# Shaping a minibinder for the ribonuclease P protein

The starting design is a helical minibinder of 71 residues that lays its first two helices against the ribonuclease P protein component from Eubacteriales. None of the binders here has been made or tested, so every structure and every effect on binding is a prediction.

Target sequence: MKKMKTLKKNYEFQNVLNKGKFYIGKQITIYIAENKQSTNRFGIAVSKKTCNAVKRNHIKRKIRENYRLIQEQLKQGYNIVFLWNKKVPVEQVNFHIIRSDMEKSFTKAGLL

Starting design: DEEEEEEESLLSILANVMKNLKSQIDEVSVEEIINAVETILDFLLDSGVPESKVKKFYEDFLEFLKELLSQ

The two are predicted to dock like this:
Amino acid sequence: MKKMKTLKKNYEFQNVLNKGKFYIGKQITIYIAENKQSTNRFGIAVSKKTCNAVKRNHIKRKIRENYRLIQEQLKQGYNIVFLWNKKVPVEQVNFHIIRSDMEKSFTKAGLL
Amino acid sequence: DEEEEEEESLLSILANVMKNLKSQIDEVSVEEIINAVETILDFLLDSGVPESKVKKFYEDFLEFLKELLSQ
């Protein structure tokens, strides 16, 4: 399984928000923008206003594991940003709901 | 001027949000739309965008949403 490539800098996230299409899921909102490279890159944003760092990392881990399992099925050449939806309580984070959000969004975007 | 560059970037993000919402308005509830946009705005705040500019963004979005729903 190939190593997951990430977005690093804030401007990379903002570029995706500027140019990408977004898809509203139950637990996450997903931005997808074409890049001009041979691989996908992703980033995860969980607002500091949502919860403390431990809880934010818990959410990020669920999103990252979902992405790890789906990534090789995706068409390449995209930058992807996952945003944790504000009103969803941390304790309700659900691996399978996130998976469904990803499958629906990536299908609509043509990556699946 | 840093403030002008930041404002132009925000306007571009808002325009993109408006464009994307037109295709999704019939698939998700109004509450889900508002929640998603508020999530985007929280990310902008965390990124260092001034609260006053985020508030203006939100006000412009709400006016757009009202117009969109009236169609």
């Amino acid at each position: 399984m190939k190593k997951m490539k990430t977005l690093k800098k804030n401007y990379e996230f903002q570029n995706v928000l500027n140019k990408g299409k977004f898809y509203i899921g139950k637990q996450i909102t997903i931005y997808i923008a074409e890049n001009k490279q041979s691989t996908n890159r992703f980033g995860i944003a969980v607002s500091k206003k949502t919860c403390n760092a431990v809880k934010r990392n818990h959410i990020k881990r669920k999103i990252r594991e979902n992405y790890r399992l789906i990534q090789e099925q995706l068409k390449q050449g995209y930058n992807i940003v996952f945003l944790w939806n504000k009103k969803v309580p941390v304790e309700q984070v659900n691996f399978h709901i996130i998976r469904s959000d990803m499958e629906k969004s990536f299908t609509k975007a043509g990556l699946l | 001027d840093e403030e002008e560059e930041e404002e132009e970037s925000l306007l571009s993000i808002l325009a993109n949000v408006m464009k994307n919402l037109k295709s999704q308005i019939d698939e998700v509830s109004v509450e889900e739309i508002i929640n998603a946009v508020e999530t985007i705005l929280d990310f902008l705040l965390d990124s260092g965008v001034p609260e006053s500019k985020v508030k203006k963004f939100y006000e412009d979005f709400l006016e757009f949403l009202k117009e969109l729903l009236s169609q």

The binder's first helix runs along the target from Leu17 to Ile24, making hydrogen bonds to exposed backbone, and the loop that follows rests on target Ile24. The second helix sets Phe43 against target Phe13, Leu17 and Ala45, and brings aspartates up to target Lys48 and Lys86.

All changes are to the binder. Each is made on the working design, the best so far, which is replaced only when a new design improves on it.

## The two helices and their connecting loop

After changing leucine 21 to phenylalanine, glutamate 32 to methionine and asparagine 35 to aspartate, does the binder bind more or less avidly? Far less avidly, by prediction. On the first helix, Phe21 meets target Phe22 as leucine does. On the second, Met32 only grazes the target, while Asp35 trades hydrogen bonds to the backbone of target Lys86 and Lys87 for a salt bridge with Lys87. Binder Thr39 also loses its packing. The trade may be a poor one, but no change is isolated.

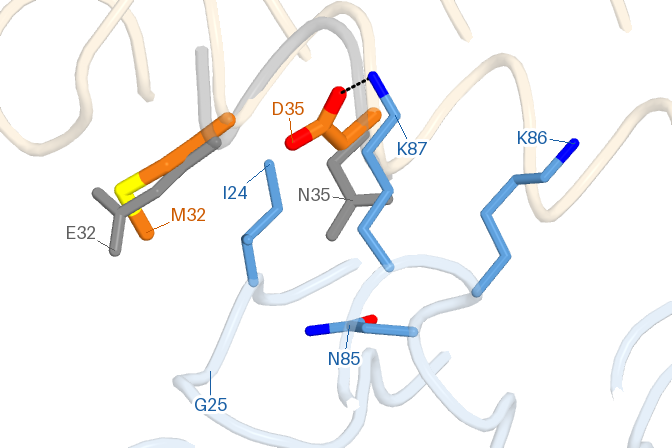
Asparagine 35 to aspartate and glutamate 32 to methionine near target Ile24 and Lys87, with old side chains gray, new ones orange and target residues blue. Each close-up shows one of several predicted models, with close polar atoms joined by dashes; the text goes by what most predictions agree on, which may be fewer bonds.

True or false: with valine 28 to phenylalanine, the binder no longer binds as well as the working design? False; it is predicted to bind about as well. Either loop residue rests on target Ile24, and binder Gln24 and Asn35 each give up some backbone hydrogen bonding. Extra hydrophobic bulk alone seems to bring no net gain.

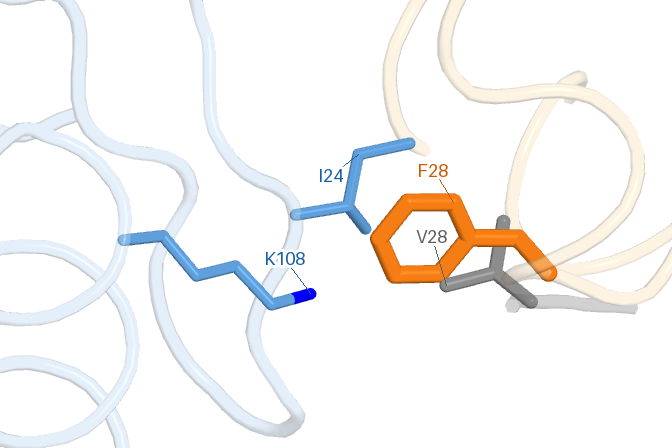
Valine 28 to phenylalanine, with target Ile24 and Lys108.

Does the asparagine 16 to isoleucine design still hold onto the target as well as before? No, its modelled hold is much weaker. Asn16, on the first helix, hydrogen bonds to the backbone of target Leu17 and Gly20. Isoleucine has no polar group to do so and leans on target Lys19 instead. Binder Ser12 and Asn20 also lose hydrogen bonds, suggesting that the amide helps seat this whole stretch.

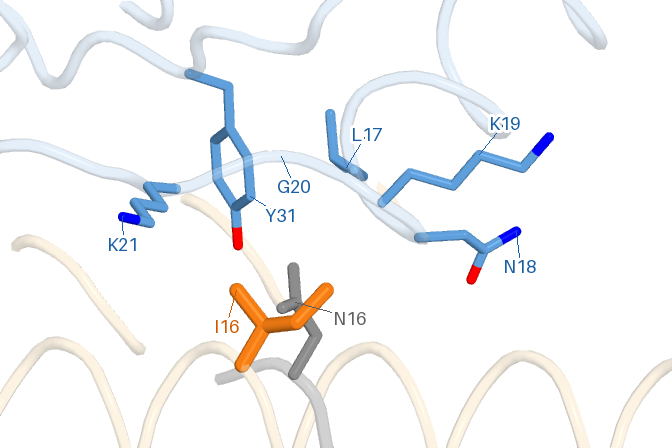
Asparagine 16 to isoleucine, with target Leu17, Lys19 and Gly20.

Could you say whether, after asparagine 16 to aspartate, the binder attaches better? No, it is predicted to attach far less well. Aspartate keeps the shape but only brushes target Asn18, Lys19 and Phe22. Its charged side chain cannot donate hydrogen bonds to backbone carbonyls, so it probably lacks the same thing as isoleucine.

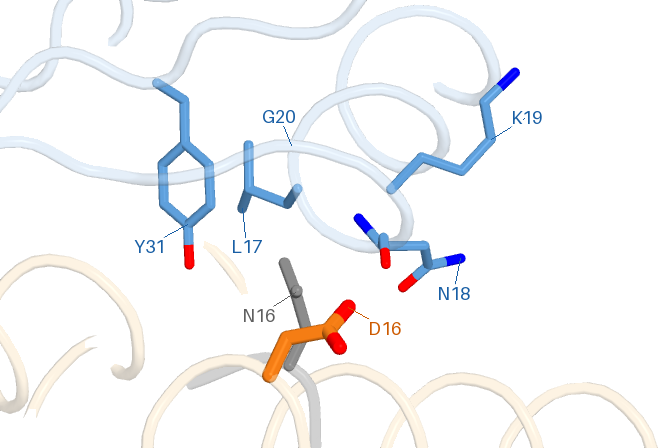
Asparagine 16 to aspartate, with target Leu17, Asn18 and Gly20.

After aspartate 46 to proline, is binding more or less avid? Less avid, the prediction suggests. Asp46, late in the second helix, hydrogen bonds to target Ser47 and the backbone of Lys48, whereas proline makes no lasting contact. Proline may also distort the helix, which would fit the binder's own Ser47 losing its bond to target Asn10.

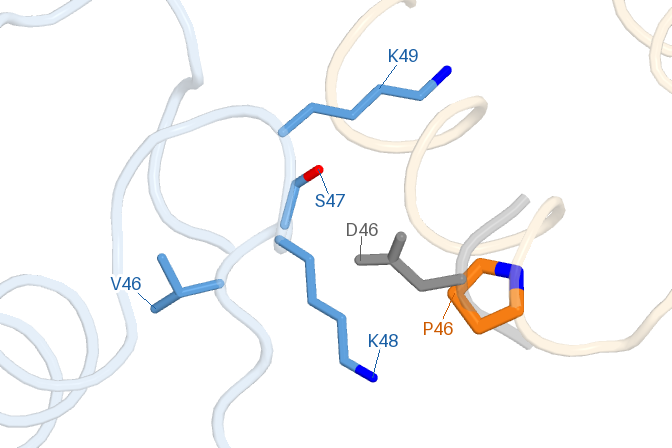
Aspartate 46 to proline, with target Ser47 and Lys48.

True or false: with asparagine 16 to phenylalanine, valine 28 to alanine and isoleucine 40 to leucine, the binder falls short of the working design? True, it is expected to bind far less well. It cannot be placed reliably on the target, so its new contacts are unknown. Losing the Asn16 amide is a plausible cause, though the changes facing target Ile24 and Tyr31 may contribute.

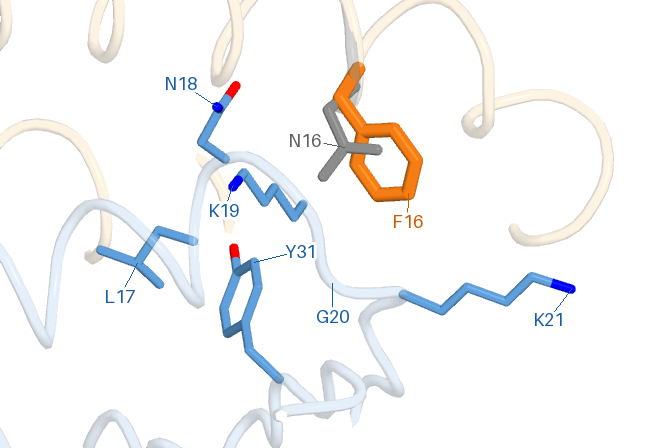
Asparagine 16 to phenylalanine, with target Leu17, Gly20 and Tyr31.

With leucine 21 to tryptophan, glutamate 31 to glutamine and aspartate 46 to glutamate, does the binder still hold on as well? No, its predicted hold is far weaker. Beforehand, Leu21 touches target Phe22, Asp46 engages target Ser47 and Lys48, and Glu31 has no steady partner. Afterwards no trustworthy arrangement emerges, so contacts cannot explain the loss.

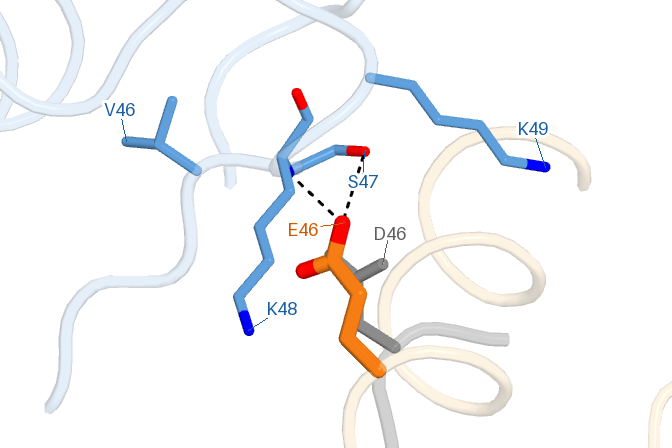
Aspartate 46 to glutamate, with target Ser47 and Lys48.

Can you tell whether valine 28 to tyrosine makes the binder attach better? Yes, it is predicted to attach far better, and this becomes the working design. Tyr28 still lies against target Ile24 and now hydrogen bonds to its backbone, although binder Gln24, Asn35 and Thr39 shed some contacts. Since phenylalanine offers the same ring without the benefit, the hydroxyl probably makes the difference.

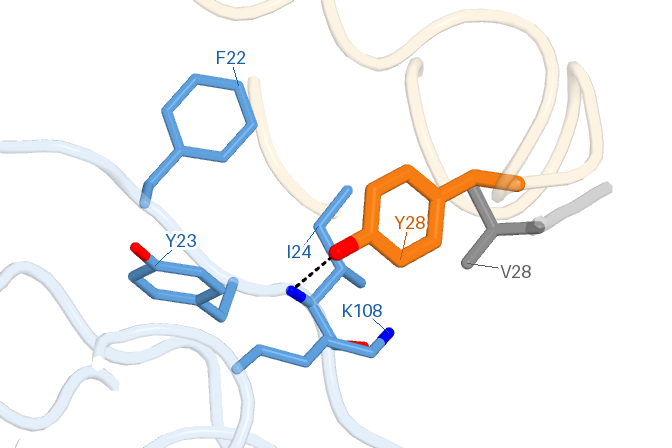
Valine 28 to tyrosine, with target Phe22, Tyr23 and Ile24.

## Along the target's strand at Phe22 and the adjoining helix

After glutamine 24 to lysine, does the binder bind more or less avidly? Apparently neither; computed binding looks unchanged. Both residues, at the end of the first helix, hydrogen bond to the backbone of target Phe22. The added charge seems to offer nothing further, and Gln24 stays.

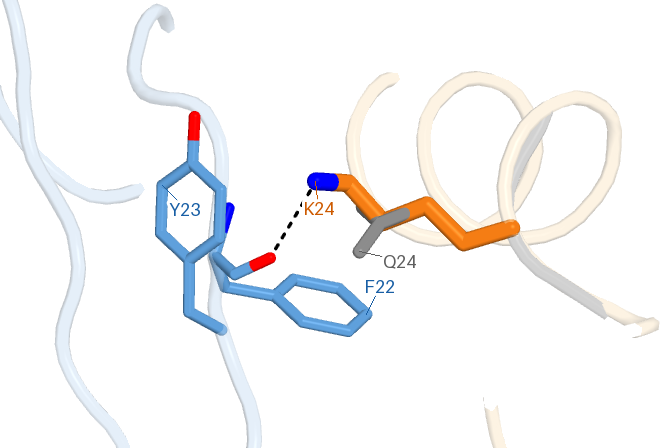
Glutamine 24 to lysine, with target Phe22 and Tyr23.

True or false: with serine 9 to leucine, leucine 21 to valine and serine 47 to methionine, the binder no longer binds as well? False; it is predicted to bind better, and all three changes join the working design. The serines' hydrogen bonds to target Gln14 and Asn10 give way to packing, with Leu9 against target Gln14 and Asn18, and Met47 against Asn10 and Gln14. Val21 largely withdraws from target Phe22, which binder Ile40 now reaches. Covering more of the target's helix may explain the gain, but the credit cannot be divided.

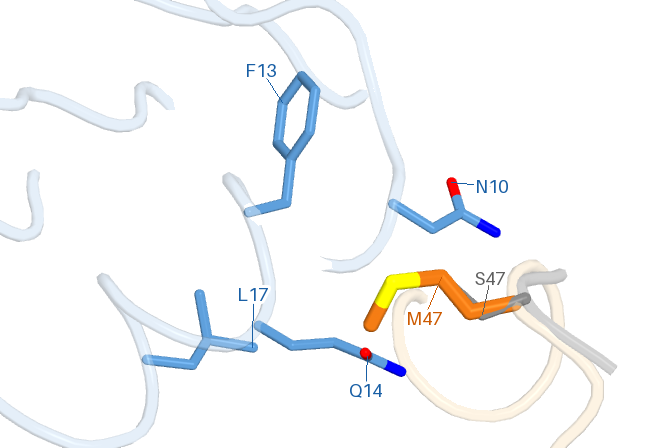
Serine 47 to methionine, with target Asn10, Phe13 and Gln14.

Does a design with glutamine 24 to phenylalanine, asparagine 35 to glutamate and alanine 36 to leucine hold on as well as before? No, it is modelled to hold on far less well. Leu36 reaches beyond target Ile24 to Phe22 and Thr29, and Glu35 forms a salt bridge with target Lys87. However, positions 24 and 35 lose their hydrogen bonds to the target's backbone. Those losses, or crowding by leucine, may outweigh the added contact.

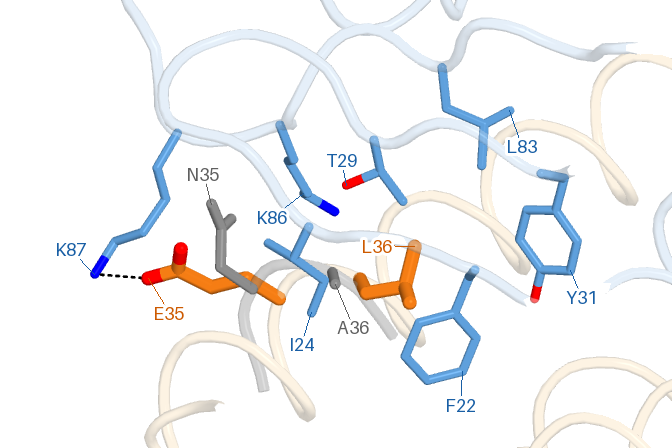
Alanine 36 to leucine and asparagine 35 to glutamate, with target Ile24, Thr29 and Lys87.

Could you say whether glutamine 24 to lysine helps the current working design attach better? No, predicted attachment is about as before. Lysine keeps the bond to the backbone of target Phe22 and shifts its packing from target Lys21 to Phe22, apparently an even exchange.

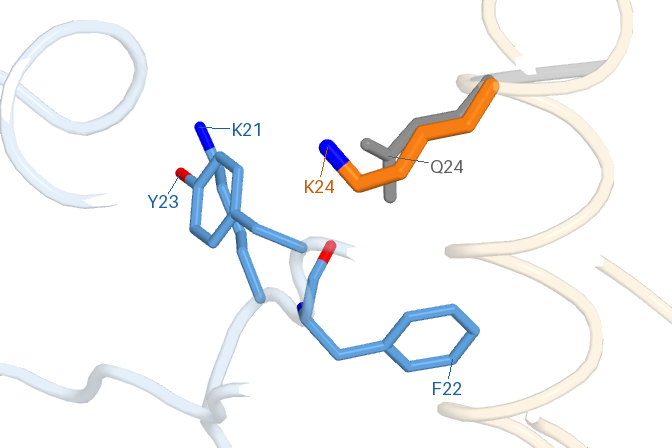
Glutamine 24 to lysine, with target Lys21, Phe22 and Tyr23.

After valine 17 to isoleucine, tyrosine 28 to serine and isoleucine 33 to methionine, is binding more or less avid? Neither, by prediction. Position 17 remains marginal, and the short Ser28 loses tyrosine's hydrogen bond and most of its contact with target Ile24. Meanwhile Met33 reaches from the second helix onto target Phe22 and Ile24, which may compensate. The working design keeps Tyr28.

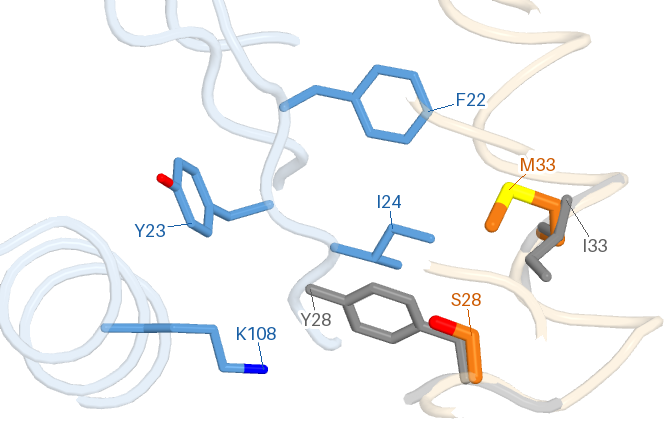
Tyrosine 28 to serine and isoleucine 33 to methionine, with target Phe22 and Ile24.

## The middle of the interface and its outskirts

True or false: with serine 12 to glycine, isoleucine 40 to histidine and leucine 41 to alanine, the binder no longer matches the working design? True, it is predicted to bind less well. Gly12 loses the hydrogen bond to target Asn18. His40 gains one to target Tyr31 but leaves Phe22, while position 41 has no steady target contact either way. A polar residue may suit this aromatic patch poorly, or the smaller residues may loosen the binder's fold.

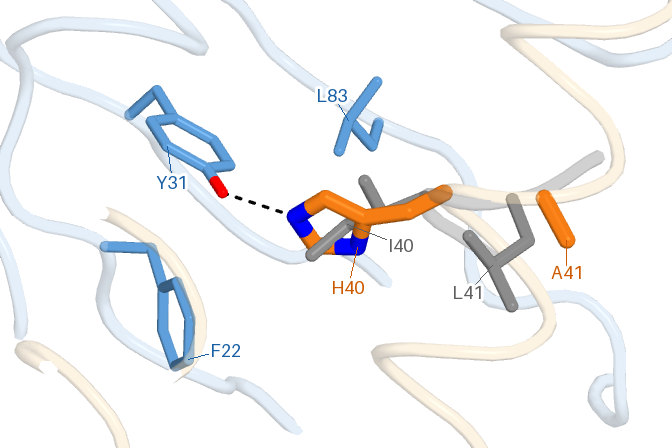
Isoleucine 40 to histidine and leucine 41 to alanine, with target Phe22, Tyr31 and Leu83.

Does the serine 70 to alanine design still hold on as well? Yes, about as well in the prediction. The position lies on the third helix, where neither residue engages the target, and serine stays.

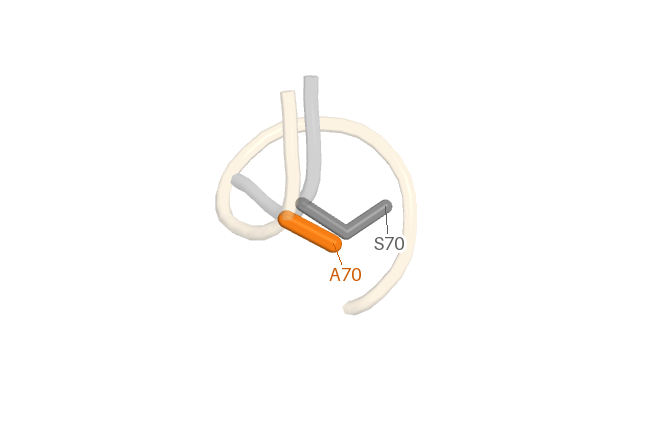
Serine 70 to alanine, with no target residue close enough to draw.

Can you tell whether isoleucine 13 to valine, valine 21 to alanine and aspartate 46 to asparagine make the binder attach better? No, it is expected to attach less well. On the first helix, Val13 keeps target Leu17 and Asn18 but no longer reaches Gln14, and Ala21 remains marginal. Asn46 only skims target Ser47 and Lys48, without aspartate's hydrogen bonds. Either retreat could account for the decline.

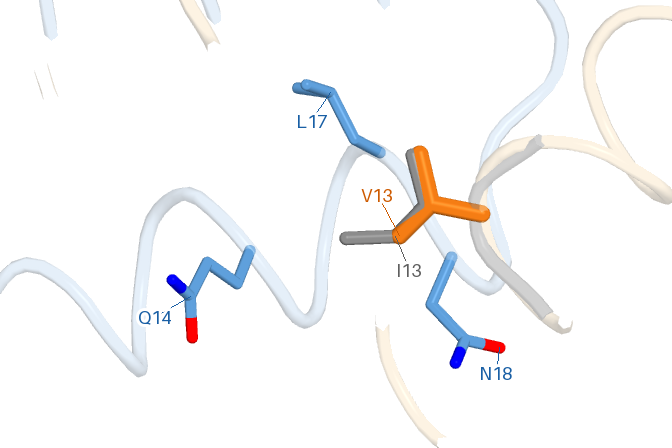
Isoleucine 13 to valine, with target Gln14, Leu17 and Asn18.

After glutamate 3 to tyrosine, does the binder bind more or less avidly? Seemingly neither; modelled binding is about the same. This early part of the first helix lies outside the interface, so the ring finds no partner on the target.

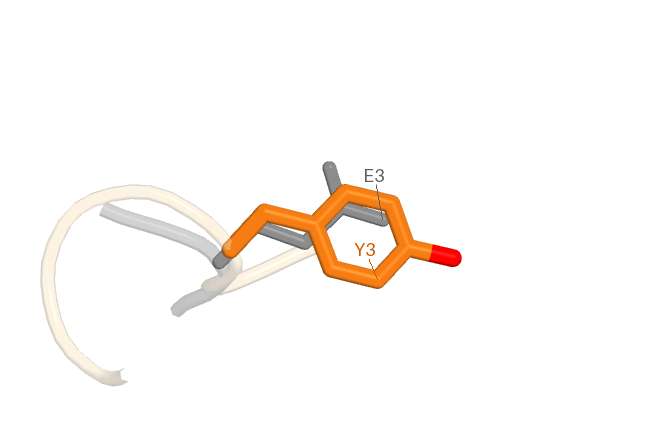
Glutamate 3 to tyrosine, with no target residue near enough to show.

True or false: with aspartate 46 to glutamine, the binder no longer binds as well? False; it is predicted to bind about equally well. Glutamine gives up target Ser47 but still lies against Lys48 and bonds to its backbone. Proline and asparagine both lose that interaction, so it may matter more than a negative charge. Asp46 stays.

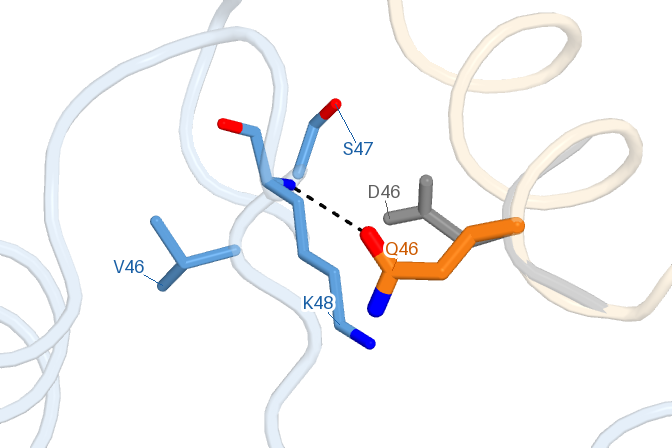
Aspartate 46 to glutamine, with target Val46, Ser47 and Lys48.

With tyrosine 28 to leucine, isoleucine 33 to tryptophan and phenylalanine 43 to tryptophan, does the binder hold on as well as before? No, its computed hold is far weaker. Leu28 touches target Ile24 without the hydrogen bond, and Trp33 covers target Phe22 and Ile24. Trp43 keeps phenylalanine's partners and adds target Val81, yet binder Ile13, Gln24 and Thr39 lose packing. The bulky rings may unseat the helices, compounding the loss of tyrosine.

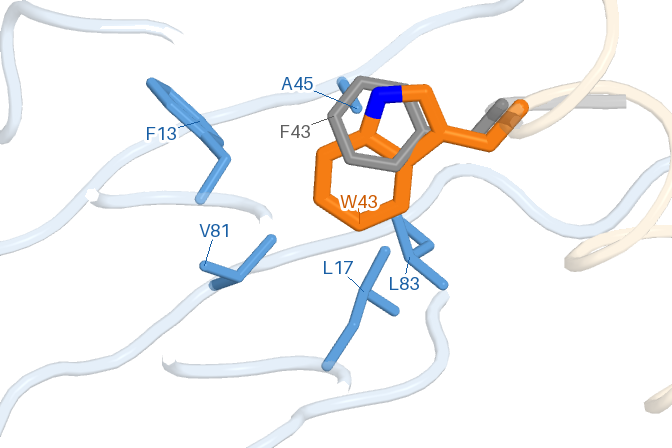
Phenylalanine 43 to tryptophan, with target Phe13, Leu17, Ala45, Val81 and Leu83.

## What the target wants

The best design combines valine 28 to tyrosine with serine 9 to leucine, leucine 21 to valine and serine 47 to methionine. It is predicted to bind far better than the starting design, with a confidently modelled interface.

Final design: DEEEEEEELLLSILANVMKNVKSQIDEYSVEEIINAVETILDFLLDMGVPESKVKKFYEDFLEFLKELLSQ

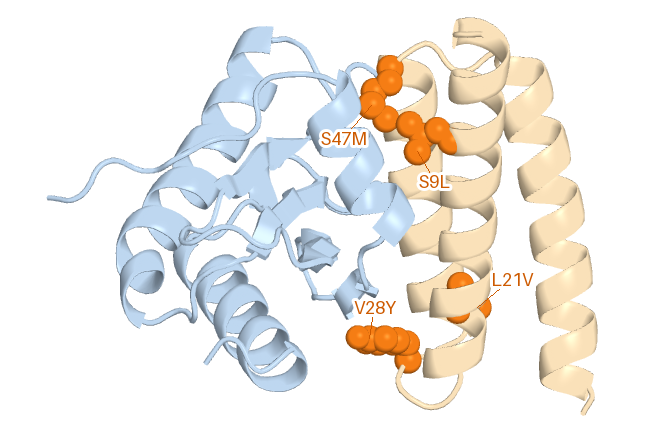
The final complex, with the target pale blue, the binder pale orange and side chains that differ from the start as orange spheres.

The predictions favor side chains that hydrogen bond to the target's exposed backbone. The clearest cases are binder Asn16, a donor beside target Leu17 and Gly20, and binder Tyr28, which both covers and bonds to target Ile24. Glutamine or lysine serves at position 24, and aspartate or glutamine at 46. Asn35 may belong in this group, though it changes only alongside other residues.

The favored design also has hydrophobic side chains of moderate size: Leu9, Ile13 and Met47 along the target's helix, Ile40 against target Phe22 and Tyr31, and Phe43 among target Phe13, Leu17, Ala45 and Leu83. Their support comes from combined changes and is less certain.

The predictions argue against removing the donor at 16 or placing proline at 46 and, more tentatively, against trading backbone bonds for salt bridges or crowding the interface with tryptophans. The changes at remote positions 3 and 70 bring no predicted gain.